Mutating a minibinder against a beta/gamma crystallin domain

The binder covered a patch of beta strands and neighboring loops, mixing methionines and other hydrophobic side chains with arginines. This surface belonged to a beta/gamma crystallin 'Greek key' domain-containing protein from Clupeocephala. All structures and effects on binding described here were computed, and none was measured in a laboratory.

Target sequence: MNTKMGRIIFYEDNNFQGCSYETSSDCAELTSYLSHCNSCRVESGCFMVYECPNYMGHQTLARRGEYPDNQHLMGMSMSDCIRSCRMIPTHKGQFRDEDV

Starting binder, 91 residues: GGGGLEFESKEEYMDYLFKAMEMSPSNREKFISYFNAAMKSEPELKELSLSQRLDIVSMAFINKLYKEGKISKKERPELMQKHLEAMKAAQ

In the starting model, the binder's fourth helix set Ile56 against target Met48 and Ile88, and paired Asp55 with target Arg86. This design was the first reference, meaning the best so far, from which each variant was made and against which it was judged.

The combination S51A, I56T and A60L was strongly disfavored by the calculation. In helix 4, Ile56 had covered target Met48 and Ile88, Ala60 had grazed target Gln59, and Ser51 had lacked a steady partner. No reliable pose emerged. Threonine may have been too polar, or leucine too bulky.

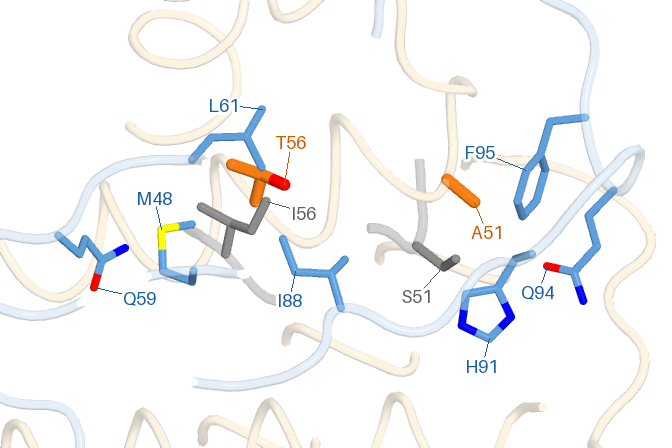
I56T and S51A near target Met48, Ile88 and His91, with old side chains gray, new ones orange and target residues blue. In every panel, a dashed line is a polar contact in that particular model; the text goes by what most predictions agree on, which may be fewer bonds.

Pairing I56F with M80Q was disfavored. It put an aromatic ring where isoleucine had met target Met48 and Ile88, and a polar amide where a helix 5 methionine had met target Met56. With the pose uncertain, neither mutation could be singled out.

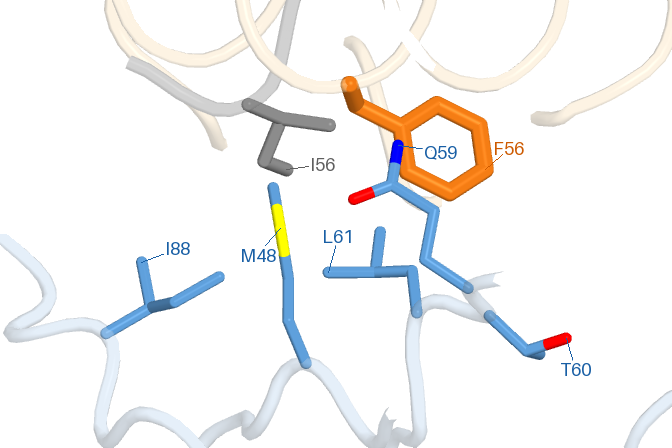
I56F beside target Met48, Gln59, Leu61 and Ile88.

R53G, R76Y and A90K together were heavily disfavored. Only binder Arg76, in helix 5, had held a steady contact, lying against target Met56. The variant could not be placed reliably. Glycine may have loosened helix 4, or the rigid tyrosine may have fitted poorly.

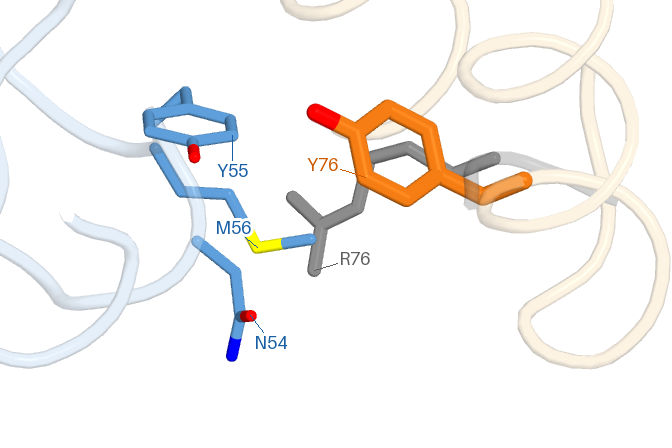
R76Y laid onto the earlier pose, near target Asn54, Tyr55 and Met56.

With E44L, L48I and R53K, the calculation strongly disfavored the design and left its pose unresolved. The binder's loop residue Leu48 had rested on target Cys46 and Leu61, while binder Glu44 had skimmed target Leu61 and Arg63. Isoleucine branches nearer the backbone than leucine, so shape may have mattered even with hydrophobicity preserved.

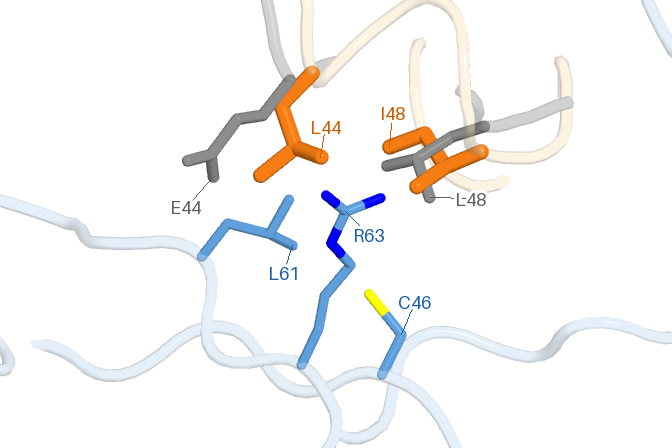
L48I and E44L laid onto the earlier pose, with target Cys46, Leu61 and Arg63.

The variant carrying L48V and L84Q was sharply disfavored. Valine shortened the side chain that had reached target Cys46 and Leu61, and glutamine replaced a helix 5 leucine lying along target Arg86. Lost nonpolar packing was a plausible cause, but there was no dependable pose to inspect.

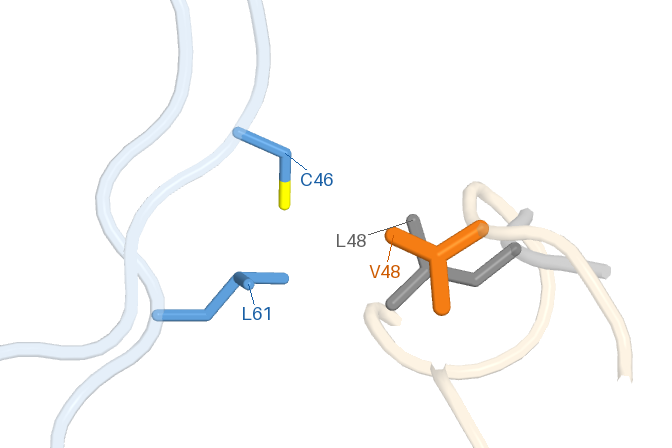
L48V laid onto the earlier pose, beside target Cys46 and Leu61.

S49L, I56E and A90F were strongly disfavored as a set, and the binder found no convincing placement. Its Ser49 and Ala90 had made no lasting contacts, whereas its Ile56 had sat on target Met48 and Ile88. Burying a carboxylate there would probably be costly.

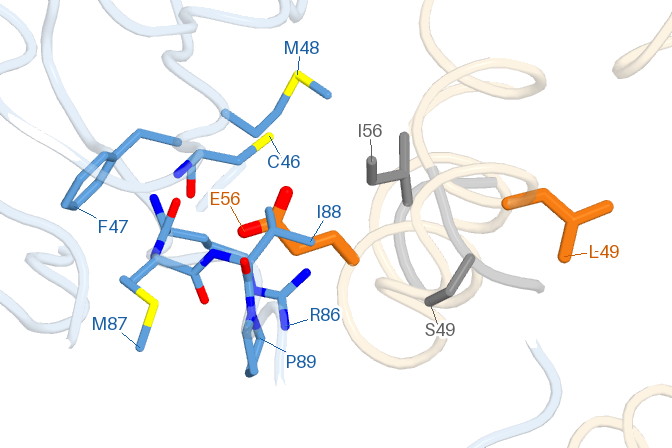
I56E and S49L laid onto the earlier pose, near target Cys46, Met48 and Ile88.

K46R with R76V was favored by the calculation and became the reference. Binder Val76 kept arginine's contact with target Met56, perhaps suiting it better by being compact and uncharged; binder position 46 had no steady partner either way. Binder Asn63 and Tyr66 now also met Met56, and Asn63 gained a hydrogen bond to the target's Gly57 backbone. In exchange, binder Met80 left Met56, Leu48 left target Cys46, and Gln52 lost its hydrogen bond to target Ile88.

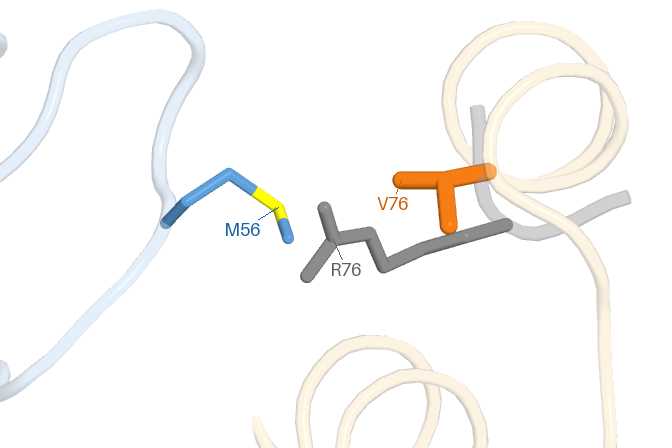
R76V next to target Met56.

Adding N36R, L45A and L48Y was strongly disfavored. Binder Leu48 had leaned on target Leu61, which binder Leu45 just brushed, while Asn36 in helix 2 had no regular contact. The pose became unreliable, possibly because tyrosine was too large or because alanine left helix 3 poorly supported.

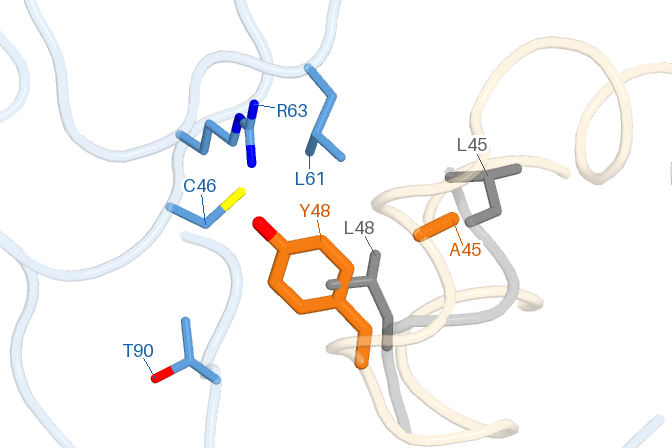
L48Y and L45A near target Cys46, Leu61 and Arg63.

For G1S, L84K and E85K, the calculation favored the variant, and all three were carried forward. Binder Leu84 had lain against target Arg86; Lys84 instead lightly touched target Asp26. Binder positions 1 and 85 remained without steady partners. Elsewhere, binder Gln52 regained its bond to the target's Ile88 backbone, while binder Tyr13 and Met59 left target Phe95 and Tyr55, respectively. Positive charge near Asp26 may have helped, though so light a contact was thin evidence.

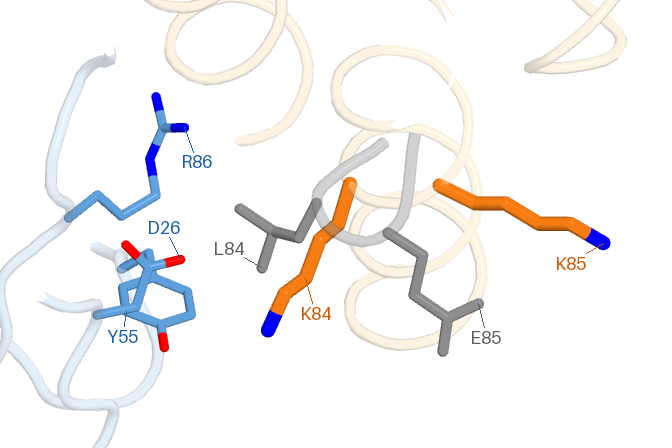
L84K and E85K with target Asp26, Tyr55 and Arg86.

E47L, Q52E and Q91K proved heavily disfavored, with no trustworthy pose. Binder Glu47 had formed a salt bridge with target Arg63, which leucine cannot do. Binder Gln52 had hydrogen-bonded to the backbone of target Ile88 and Pro89, and glutamate lacks its amide donor. The binder's terminal Gln91 had contacted target Pro89 and Lys92. Any of these changes could have contributed.

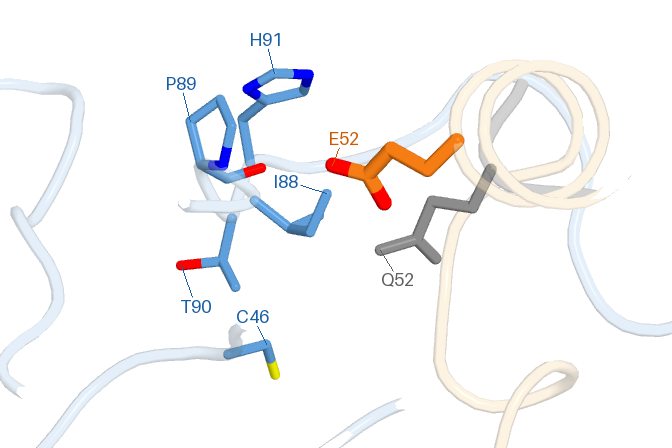
Q52E near target Ile88, Pro89 and Thr90.

The set S1G, E42N and R46A was disfavored. None of these binder positions, in loops and helix 3, engaged the target steadily before or after. Binder Ile56 even gained a backbone hydrogen bond to target Gln59, and binder Met59 returned to target Tyr55, so the contacts did not explain the result.

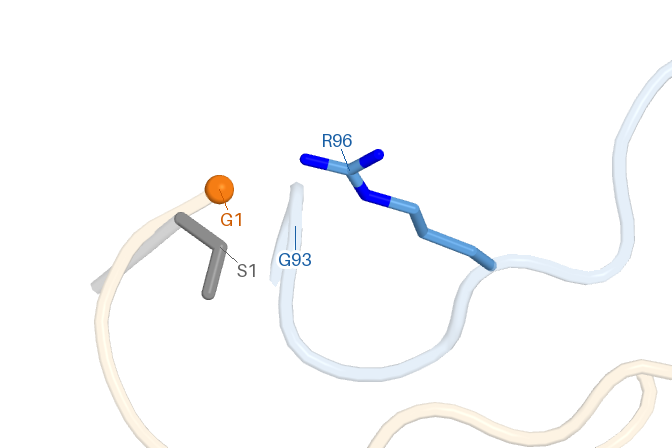
S1G, with the old binder laid onto the new pose, near target Gly93 and Arg96.

K30L plus H83E was disfavored by the calculation. Yet in helix 5, Glu83 turned histidine's glancing contact with target Arg86 into a salt bridge, and Lys84 paired with target Asp26. Contacts with target Gln59 and Tyr55 appeared too, although binder Gln52 lost its hydrogen bond to target Ile88. Leu30 in helix 2 had no steady target contact and may have carried a cost within the binder, but the interface offered no clear answer.

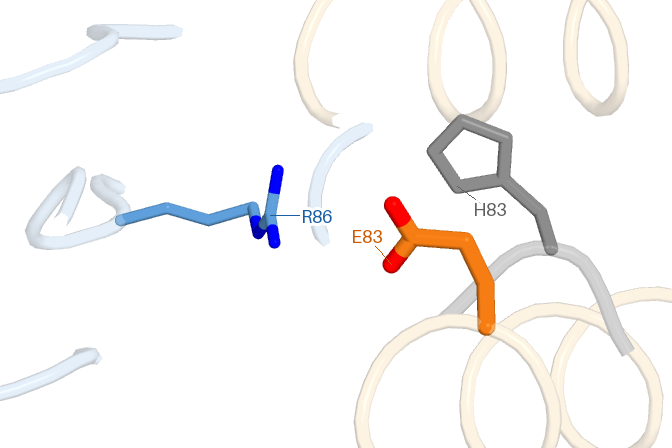
H83E beside target Arg86.

Combining F35Y with I56F was strongly disfavored. Binder Ile56 had covered target Met48 and Ile88, while Phe35 in helix 2 had no stable target partner. Without a credible pose, an effect of the added hydroxyl on the binder's fold could not be separated from one of the ring at the interface.

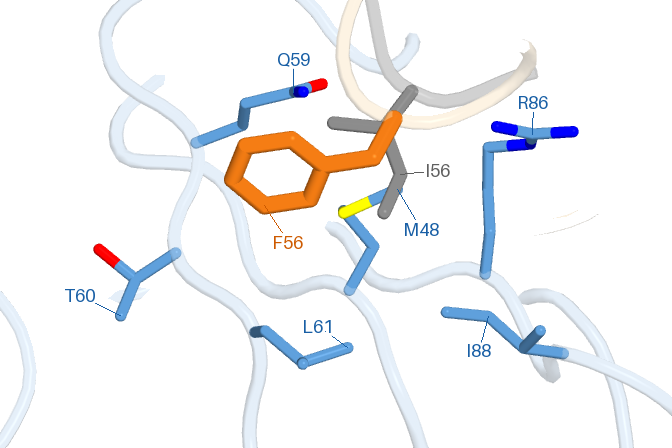
I56F among target Met48, Gln59, Leu61 and Ile88.

When E44S, N63R and V76S came together, the calculation disfavored them by a wide margin. Binder Asn63 had hydrogen-bonded to the backbone of target Tyr55 and Gly57 and, with binder Val76, flanked target Met56; binder Glu44 had made only faint contacts. The new pose was uncertain. Arginine was perhaps too long for those bonds, and serine too small and polar for the methionine.

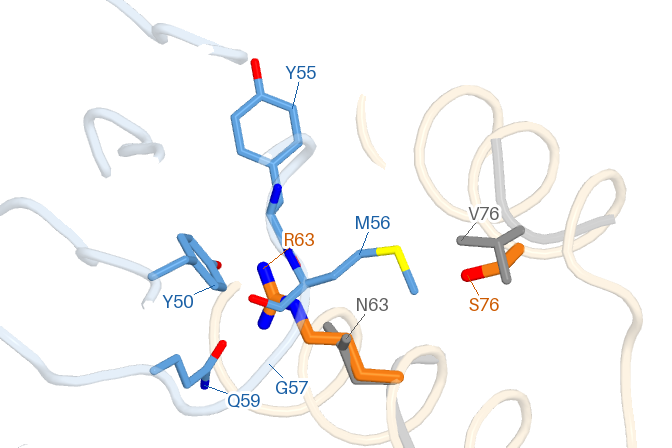
N63R and V76S laid onto the earlier pose, near target Tyr55, Met56 and Gly57.

E47Y with D55L was strongly disfavored. These mutations removed the binder carboxylates that had paired with target Arg63 and Arg86, respectively. No reliable pose remained, plausibly because neutral side chains could not balance those arginines.

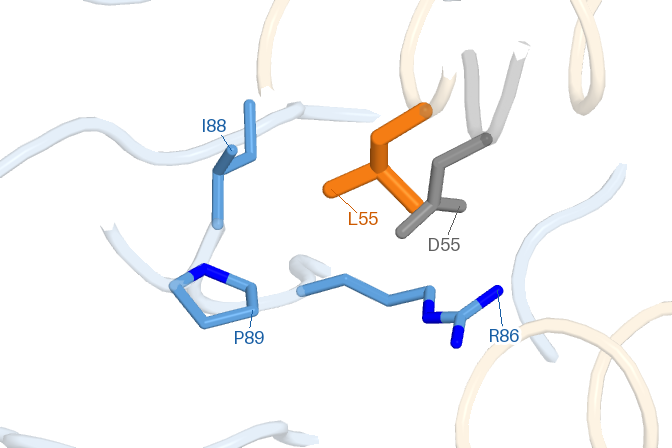
D55L near target Arg86, Ile88 and Pro89.

The combination E8K, I56F and H83E was favored and became the reference. Where isoleucine had touched target Met48 and Ile88, binder Phe56 lay across target Met48, Gln59, Thr60 and Leu61, and its backbone hydrogen-bonded to Gln59, as did that of binder Ala60. Binder Glu83 went from histidine's light touch to a salt bridge with target Arg86, and binder Lys8 grazed target Phe95. Binder Met59 gained target Met48 and Tyr55, while binder Gln52 lost its bond to target Ile88. The broad ring seemed to suit these strands, but I56F and H83E had each appeared in disfavored variants, so any benefit probably depended on the accompanying mutations.

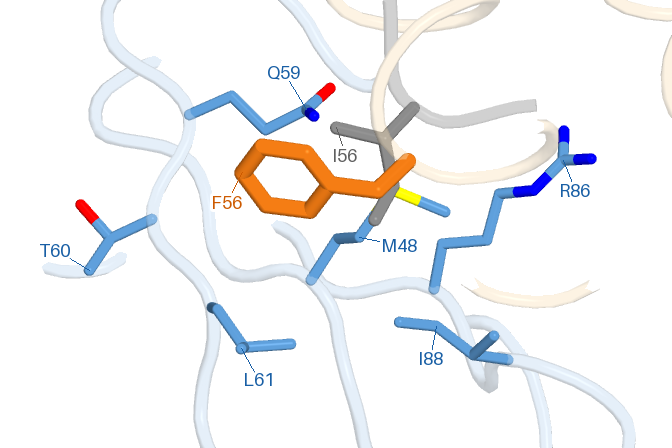
I56F with target Met48, Gln59, Thr60 and Leu61.

That variant was the best overall, strongly favored over the start, and carried G1S, E8K, K46R, I56F, R76V, H83E, L84K and E85K.

Final sequence: SGGGLEFKSKEEYMDYLFKAMEMSPSNREKFISYFNAAMKSEPELRELSLSQRLDFVSMAFINKLYKEGKISKKEVPELMQKEKKAMKAAQ

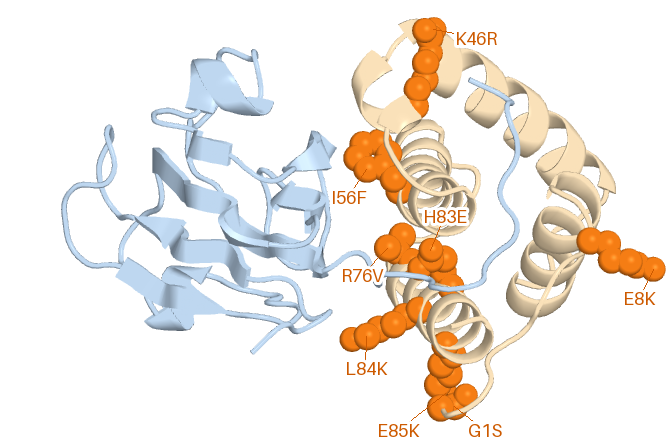
The final complex, with the target pale blue, the binder pale orange and side chains that differ from the start as orange spheres.

The predictions favored a binder with a hydrophobic center: Leu48 on target Leu61, Leu50 on target Phe95, and Met59 and a large nonpolar residue at position 56 over target Met48. Isoleucine served at 56, and phenylalanine was favored only alongside E8K and H83E. Around target Met56, the preferred binder offered compact Val76, aromatic Tyr66 and the amide of Asn63, which bonded to the neighboring target backbone. Its charges complemented the surface, with Asp55 and Glu83 facing target Arg86 and Lys84 facing target Asp26.

The predictions argued against polar or charged residues at binder position 56, replacing its Leu48 even conservatively, disturbing its Asn63 and Val76 together, and stripping away the acids facing the target's arginines. Because the mutations always came in groups, these preferences applied to combinations, and an added salt bridge did not guarantee better predicted binding.